# Editing a minibinder against a Lentisphaerota zinc-finger protein

The target is a transcription factor zinc-finger domain-containing protein from unclassified Lentisphaerota, possibly just one domain of it.

Target sequence: MQCPLCKKHTMALVEVAQDLTGSVCSACSGVWLDRARYDAWRVRLRGDLPETATPAQLDVSDNHKAKLCPQCGHMLLPYRVGHGLSFSIDYCGACGGVWCDRGEWDAIKAKNLHDNLHDIVSQNWQAAVRQSDVQASIEQSYARHLGPNYAKARELKSWLHGQSQKALILAYLADPKPAAP

Starting binder, 71 residues: MDKERLKEALRRAPESMRDDWPYYLQIYYFDRALDDPEALRLFQAARDAAQAGRWDEFIRHFIRLIERVEQ

Backbone model:
């Protein structure tokens, strides 16, 4: 099985979680998770997954290039993980396999999400992740553009949220006439 | 992905991706649009067209936004 990213190496079977074998590229460290092996592994899971004790200081590489499924040759589609992870995993809709770029599988394990791969690609998961992503993106843009003023603006926004007269306060603030000292 | 590939993907986008491209607009272009009044106008026009289901307008405005902010 050829690596879908680097194509320099045949991928090797490696234990990528307790009792789970994946195909790992020695050149780029990307991970391919076969659907049948993954599903069999999930059936063998007993109770809660152990929490990963090492917060991965992960060298994550979210590659944006189009990739073909190394198993069946169909296009892999990117799906946002969410839950504090900023990258996407690549999913084959034809065979159900998952590609993770370098460090992504370890980051998913660190968040205890690794038994949820097919849930991640679900429409409900993606809808929730996109809503959260949009909110975070808006905040990051305002933080960037407001610079040192962002902290005060956030304080005012939080205070304003608690006010029954929010709409009246906003109308007063929008009035272009300056307030008297 | 380079600017020309992005524009071509947008022009050829299937109906199944009509929720994906407005999401992509928001995530990747809102921040840069805040720096440039014309880019912000194009961003808002594209967003409004998508909300109204006017897909051809969405594509036209988003392509102009890409041309404006991508070098």
């Amino acid at each position: 099985m050829q690596c879908p990213l680097c194509k320099k190496h045949t991928m090797a079977l490696v234990e990528v979680a307790q009792d789970l074998t994946g195909s790992v590229c020695s050149a780029c460290s990307g991970v391919w998770l076969d659907r049948a092996r993954y599903d069999a592994w999930r059936v063998r899971l007993r109770g809660d997954l152990p929490e990963t004790a090492t917060p991965a200081q992960l060298d994550v590489s979210d590659n944006h290039k189009a990739k073909l499924c190394p198993q069946c040759g169909h296009m892999l589609l990117p799906y946002r993980v969410g839950h504090g992870l900023s990258f996407s995993i690549d999913y084959c809709g034809a065979c159900g396999g998952v590609w993770c770029d370098r460090g992504e599988w370890d980051a998913i394990k660190a968040k205890n999400l690794h038994d949820n791969l097919h849930d991640i690609v679900s429409q409900n998961w993606q809808a929730a992740v996109r809503q959260s992503d949009v909110q975070a993106s808006i905040e990051q843009s305002y933080a960037r553009h407001l610079g040192p003023n962002y902290a005060k603006a956030r304080e005012l926004k939080s205070w304003l949220h608690g006010q029954s007269q929010k709409a009246l306060i906003l109308a007063y603030l929008a009035d272009p006439k300056p307030a008297a000292p | 992905m380079d600017k020309e590939r992005l524009k071509e993907a947008l022009r050829r986008a299937p109906e199944s991706m009509r929720d994906d491209w407005p999401y992509y607009l928001q995530i990747y272009y809102f921040d840069r649009a805040l720096d440039d009044p014309e880019a912000l106008r194009l961003f808002q026009a594209a967003r409004d067209a998508a909300q109204a289901g006017r897909w051809d307008e969405f594509i036209r405005h988003f392509i102009r936004l890409i041309e404006r902010v991508e070098q």

At the start, the binder's second helix lies against a helical stretch of the target, from R130 to H145. Binder D20 forms a salt bridge with target R130, while binder Y23, Q26 and I27 gather around target V134. Further along, binder F30, D31, L34 and D35 meet the patch formed by target I138, S141, R144 and H145.

All structures here are predicted, and the binding outcomes are computed from them, not measured.

## Design 1: D20E, I27R and D35E

The way I see it, these edits are a predicted loss for binding against the starting design. In the original, binder D20 pairs with target R130, I27 rests on target V134, and D35 hydrogen-bonds to target H145. The variant lengthens both acids and puts a charge beside a valine. It has no reliable pose, so I cannot say which change hurts, and the starting design remains the running best.

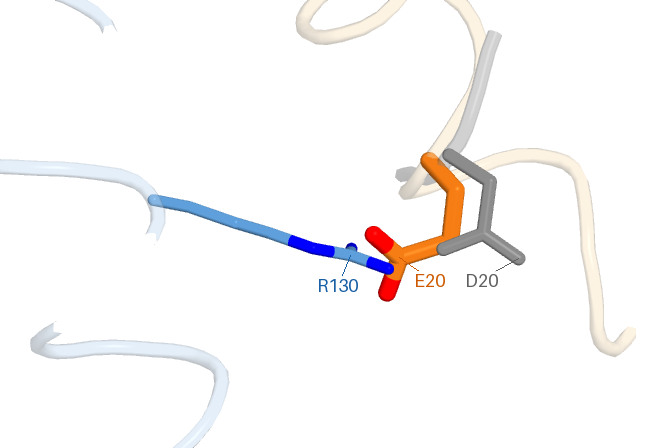
Overlay of D20E near target R130, with the old side chain gray, the new one orange and target residues blue. Here and below, any dashes link polar atoms that lie close in one sampled model; the discussion ignores those that don't recur across predictions.

## Design 2: M17E

M17E makes for a far better predicted binder. The methionine, in the second helix, has no consistent partner, whereas the glutamate hydrogen-bonds to target H74 and lies against L77. Binder W21 also reaches target L77, and binder Y24 bonds to the backbone of target P78. A polar tip on a fairly long stem seems to fasten the helix to this further patch of the target. M17E is carried forward.

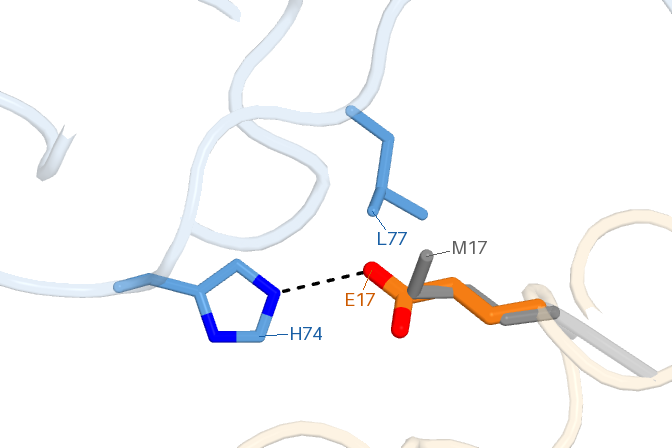
Overlay of M17E with target H74 and L77.

## Design 3: A9F, Y24D and D31M

This variant's modelled interaction loses a great deal of strength against the running best. Before editing, binder A9 in the first helix touches target M75, Y24 covers target L77 and P78, and D31 makes polar contacts with target S141, R144 and H145. Crowding at 9, a lost ring at 24 and a lost charge at 31 are all plausible causes, but no dependable pose emerges to distinguish them.

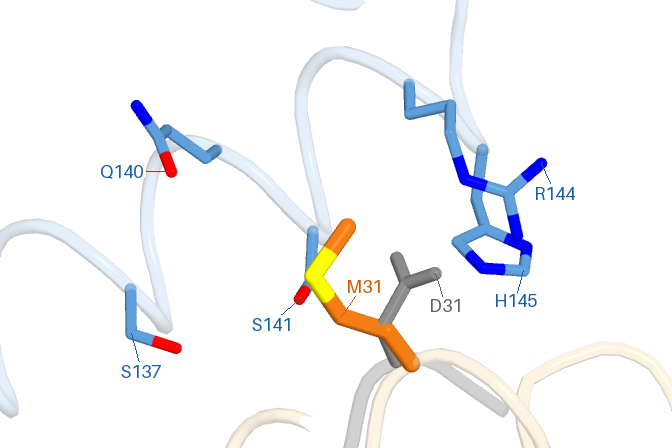
Overlay of D31M with target S141, R144 and H145.

## Design 4: D19E, Y28V and D31Y

I would class this combination as strongly reducing predicted affinity. In the running best, binder D19 hydrogen-bonds to target Q123, and Y28 only grazes target P78. Tyrosine at 31 cannot reproduce the aspartate's salt bridge to target R144, which makes it a suspect. Still, the edits arrive together, and the variant's placement is too uncertain to interpret.

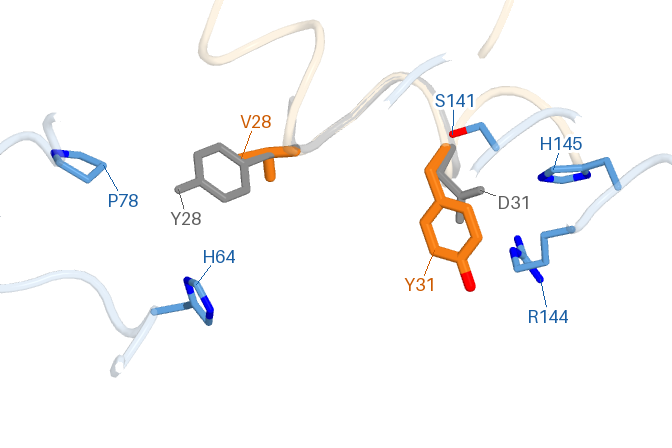
Overlay of D31Y and Y28V with target H64, P78, S141, R144 and H145.

## Design 5: R5Y

As I read it, R5Y is a non-event for predicted binding. The arginine, in the first helix, leans on target L68 but sits close to the like charge of target K7. Tyrosine removes that charge, keeps L68 and adds target M75, while binder L34 picks up target Y142. These look like sensible changes, yet they bring no clear benefit, and R5 stays.

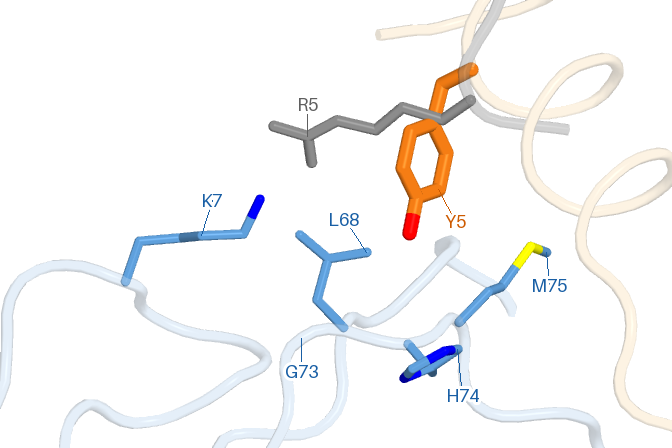
R5Y beside target K7, L68 and M75.

## Design 6: A9I, W21I and I27H

Against the target, these edits make for a much worse modelled binder. They enlarge the alanine touching target M75, remove the indole lying on target L77, and put a polar ring where isoleucine meets target D133 and V134. Any of these could disturb the fit, and without a trustworthy pose the cause stays open.

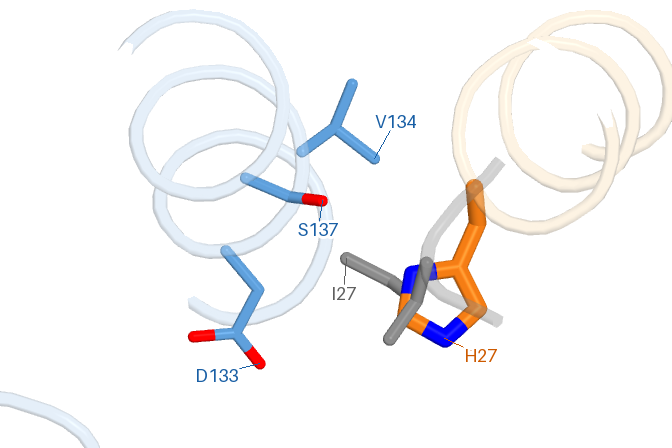
I27H with target D133, V134 and S137.

## Design 7: E17D

The E17D variant's predicted interaction is far weaker than that of the running best. Aspartate keeps the charge but is a methylene shorter, and the binder no longer settles into a credible pose. My inference is that position 17 needs glutamate's reach to bond with target H74 while lying against L77. Charge alone appears insufficient.

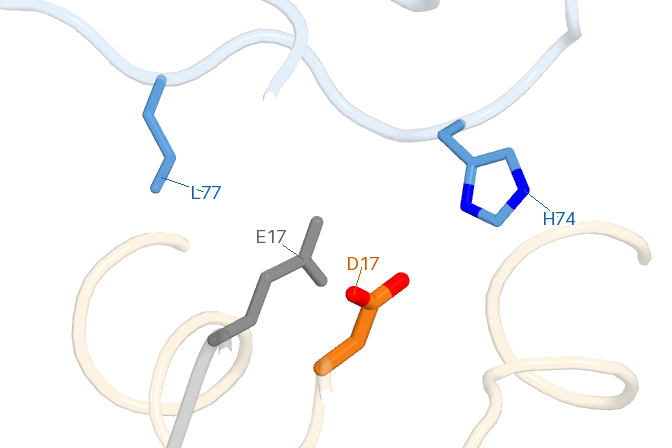
E17D with target H74 and L77.

## Design 8: E17Q

E17Q falls in the affinity-reducing class, by prediction. Glutamine has the length but no charge, and it gives up target H74 and L77, merely brushing G93. Binder P14 also leaves target H74, and new contacts, such as binder W21 on target M75, do not compensate. Taken with methionine and aspartate, this suggests that the position wants both the carboxylate and the reach. E17 stays.

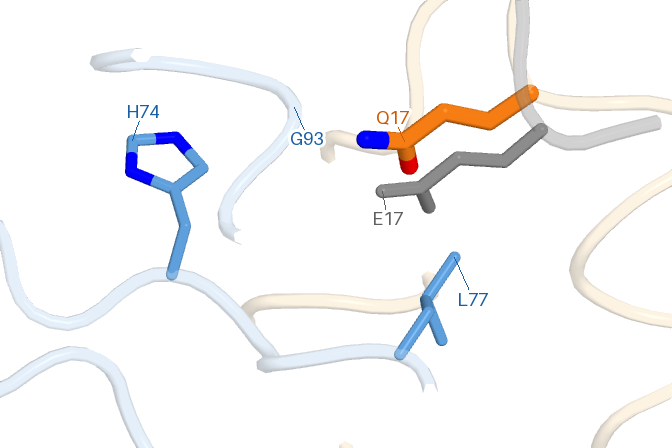
E17Q with target H74, L77 and G93.

## Design 9: Y23W

To my eye, Y23W is a large loss for computed binding. The tyrosine nestles against target R130, D133 and V134 and hydrogen-bonds to D133. Tryptophan is bulkier and lacks the hydroxyl, so it may fit this spot poorly. That remains a guess, since the variant cannot be placed with confidence.

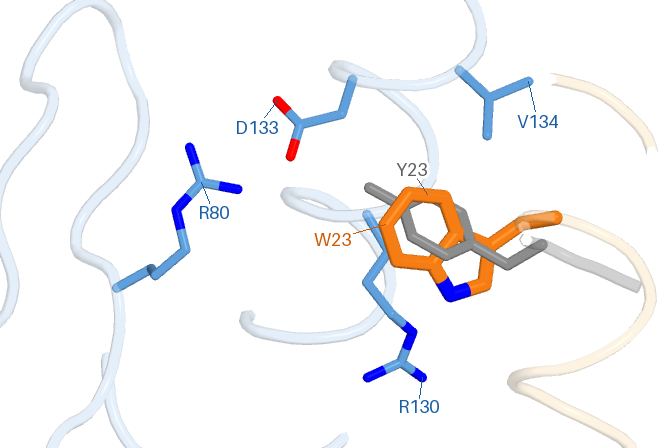
Y23W among target R80, R130, D133 and V134.

## Design 10: Q44R

Q44R makes for a better predicted binder. Position 44 lies in the third helix, and neither glutamine nor arginine holds a contact with the target. The pose shifts, bringing binder M1 onto target K67 and L68, and binder L6 onto L68. Meanwhile, binder A9, E17 and D19 let go of target M75, L77 and Q123, respectively. The effect looks indirect, and the contacts do not really explain it. Q44R joins M17E in the running best.

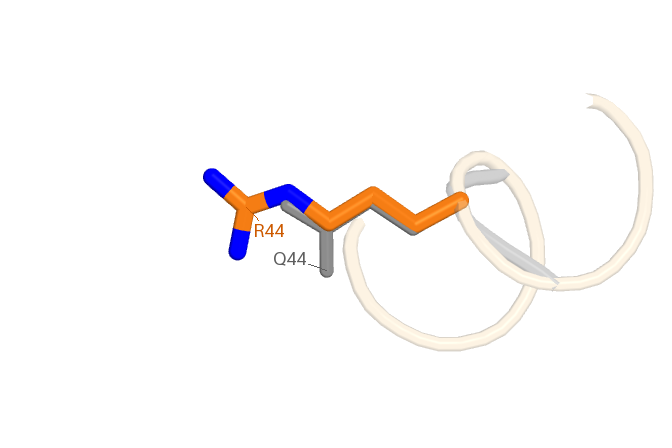
Overlay of Q44R, with no target residue near enough to be drawn.

## Design 11: D35Y

With D35Y, the modelled interaction loses much of its strength against the running best. In the loop after the second helix, the aspartate both touches and hydrogen-bonds to target H145. Tyrosine keeps the touch without the bond, and a new contact between binder Y28 and target P78 does not make up the difference. A small acid seems to suit this histidine better than a large ring does.

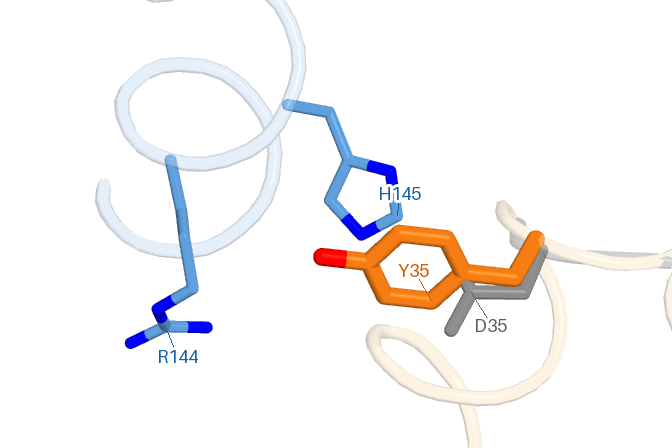
Overlay of D35Y with target R144 and H145.

## Design 12: L6V, W21Y and I27D

This set ranks as strongly enhancing predicted affinity. Valine at 6 keeps leucine's contact with target L68. Tyrosine at 21 lies on target L77, where tryptophan lay on M75. At 27, an isoleucine that only skims target V134 and S137 becomes an aspartate that forms a salt bridge with target R80, with a backbone hydrogen bond to target H64 as well.

Binder R5, L10 and E17 also gain packing on target L68, M75 and L77, respectively, while binder M1 disengages. The salt bridge is an attractive explanation, but no edit is tested alone here. All three are carried forward.

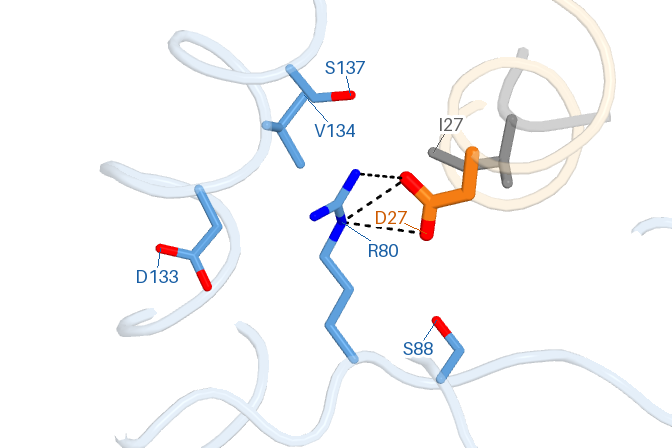
I27D with target R80, V134 and S137.

## Design 13: E17R, Y28F and R32G

I see these edits as a heavy predicted loss for binding. Arginine at 17 trades target H74, L77 and G93 for a hydrogen bond to Y79. Phenylalanine at 28 still meets target H64 and P78, but without the hydroxyl it drops the bonds to target K67 and D90. Glycine at 32 abandons target H64 and may loosen the helix. Binder D27 and Y29 also lose their bonds to target H64 and A66. Each edit removes something, so none can take the blame alone.

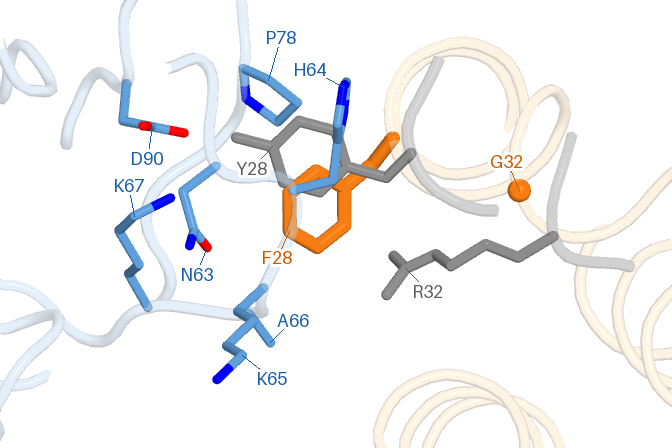
Y28F and R32G with target H64, K65, K67, P78 and D90.

## Design 14: D27R

Against the target, D27R makes for a far worse computed binder. The salt bridge to target R80 gives way to two positive charges side by side. The new arginine does pair with target D133 and touch S137, but the bond to H64 goes, binder D20 leaves target Y79, and binder Y24 leaves target M75. This single edit supports the idea that R80 favors an acid opposite it, so D27 stays.

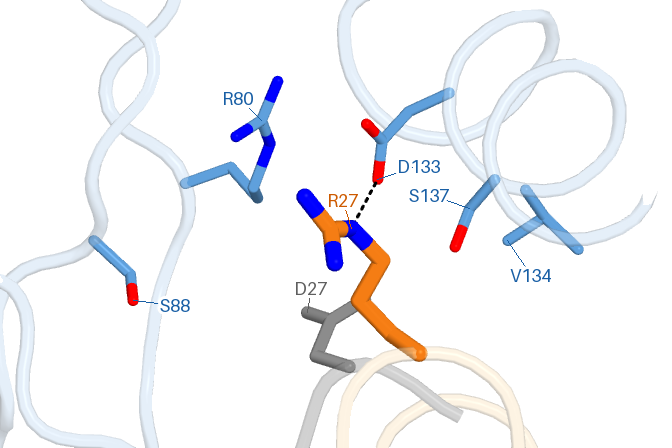
D27R with target R80, D133 and S137.

## Design 15: E17V, D27E and D31L

The interaction predicted for this variant is much weaker than the running best's. Valine cannot make glutamate's hydrogen bonds to target H74 and G93, leucine cannot pair with target R144, and the acid facing target R80 grows longer. No convincing pose results. With the other edits present, this says little about whether glutamate alone would serve at 27.

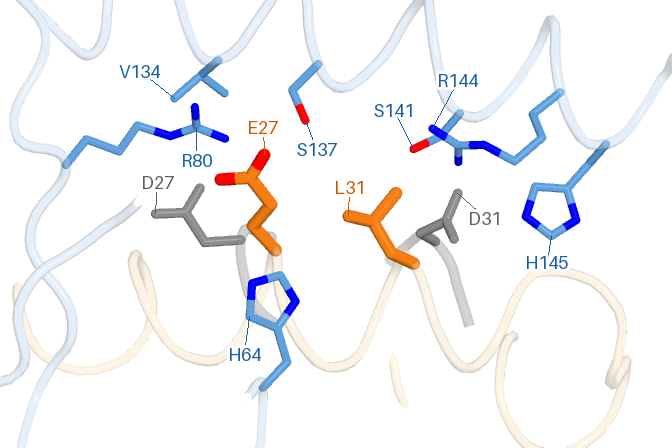
Overlay of D27E and D31L with target R80, S141, R144 and H145.

## Design 16: D31E

D31E classifies as lowering predicted affinity. Glutamate keeps the salt bridge to target R144 and still touches S141 and H145, but it loses the hydrogen bonds to both. Binder D27 also loses its bond to target H64, while binder Y21 gains target M75. The extra methylene probably carries the carboxylate past the spot where aspartate satisfies these neighbors together. D31 stays.

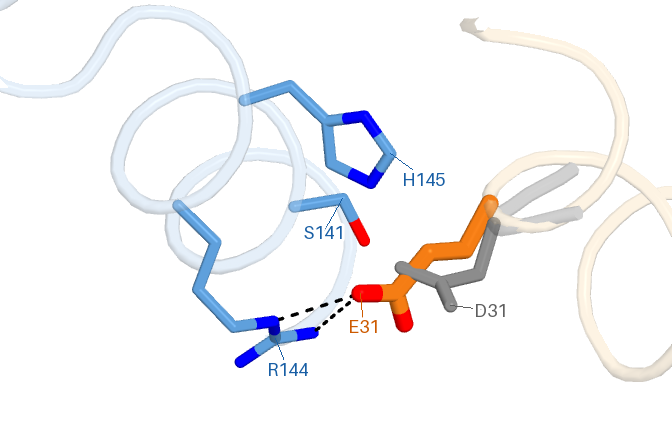
D31E with target S141, R144 and H145.

## The resulting binder

The overall best is design 12, carrying L6V, M17E, W21Y, I27D and Q44R. It is predicted to bind far better than the start, and its interface is modelled with confidence.

Final sequence: MDKERVKEALRRAPESERDDYPYYLQDYYFDRALDDPEALRLFRAARDAAQAGRWDEFIRHFIRLIERVEQ

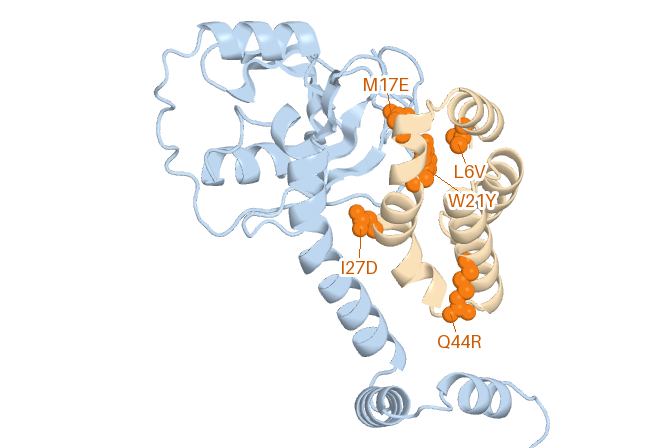
The whole final complex, with the target pale blue, the binder pale orange and the side chains that differ from the start as orange spheres.

## What this target wants

The predictions favor a second helix with acids of particular lengths: glutamate at 17 for target H74, aspartate at 27 for target R80, and aspartate at 31 for target S141, R144 and H145. They also favor keeping aspartate at 35 beside target H145 and tyrosine at 23 against target R130.

Other contacts in the final model are less directly tested. Binder D20 pairs with target R130, and Y21 and Y24 cover target L77. Binder Y28 bonds to target K67 and D90, and R32 to H64. Hydrophobic side chains fill out the interface, with binder F30 and L34 around target Y142, and V6, A9 and L10 on target L68 and M75. Arginine at 44 is favored for reasons that remain unclear.

The modelled results argue against shortening or neutralizing E17, lengthening D31, placing a positive charge opposite target R80, and adding bulk with tryptophan at 23 or tyrosine at 35.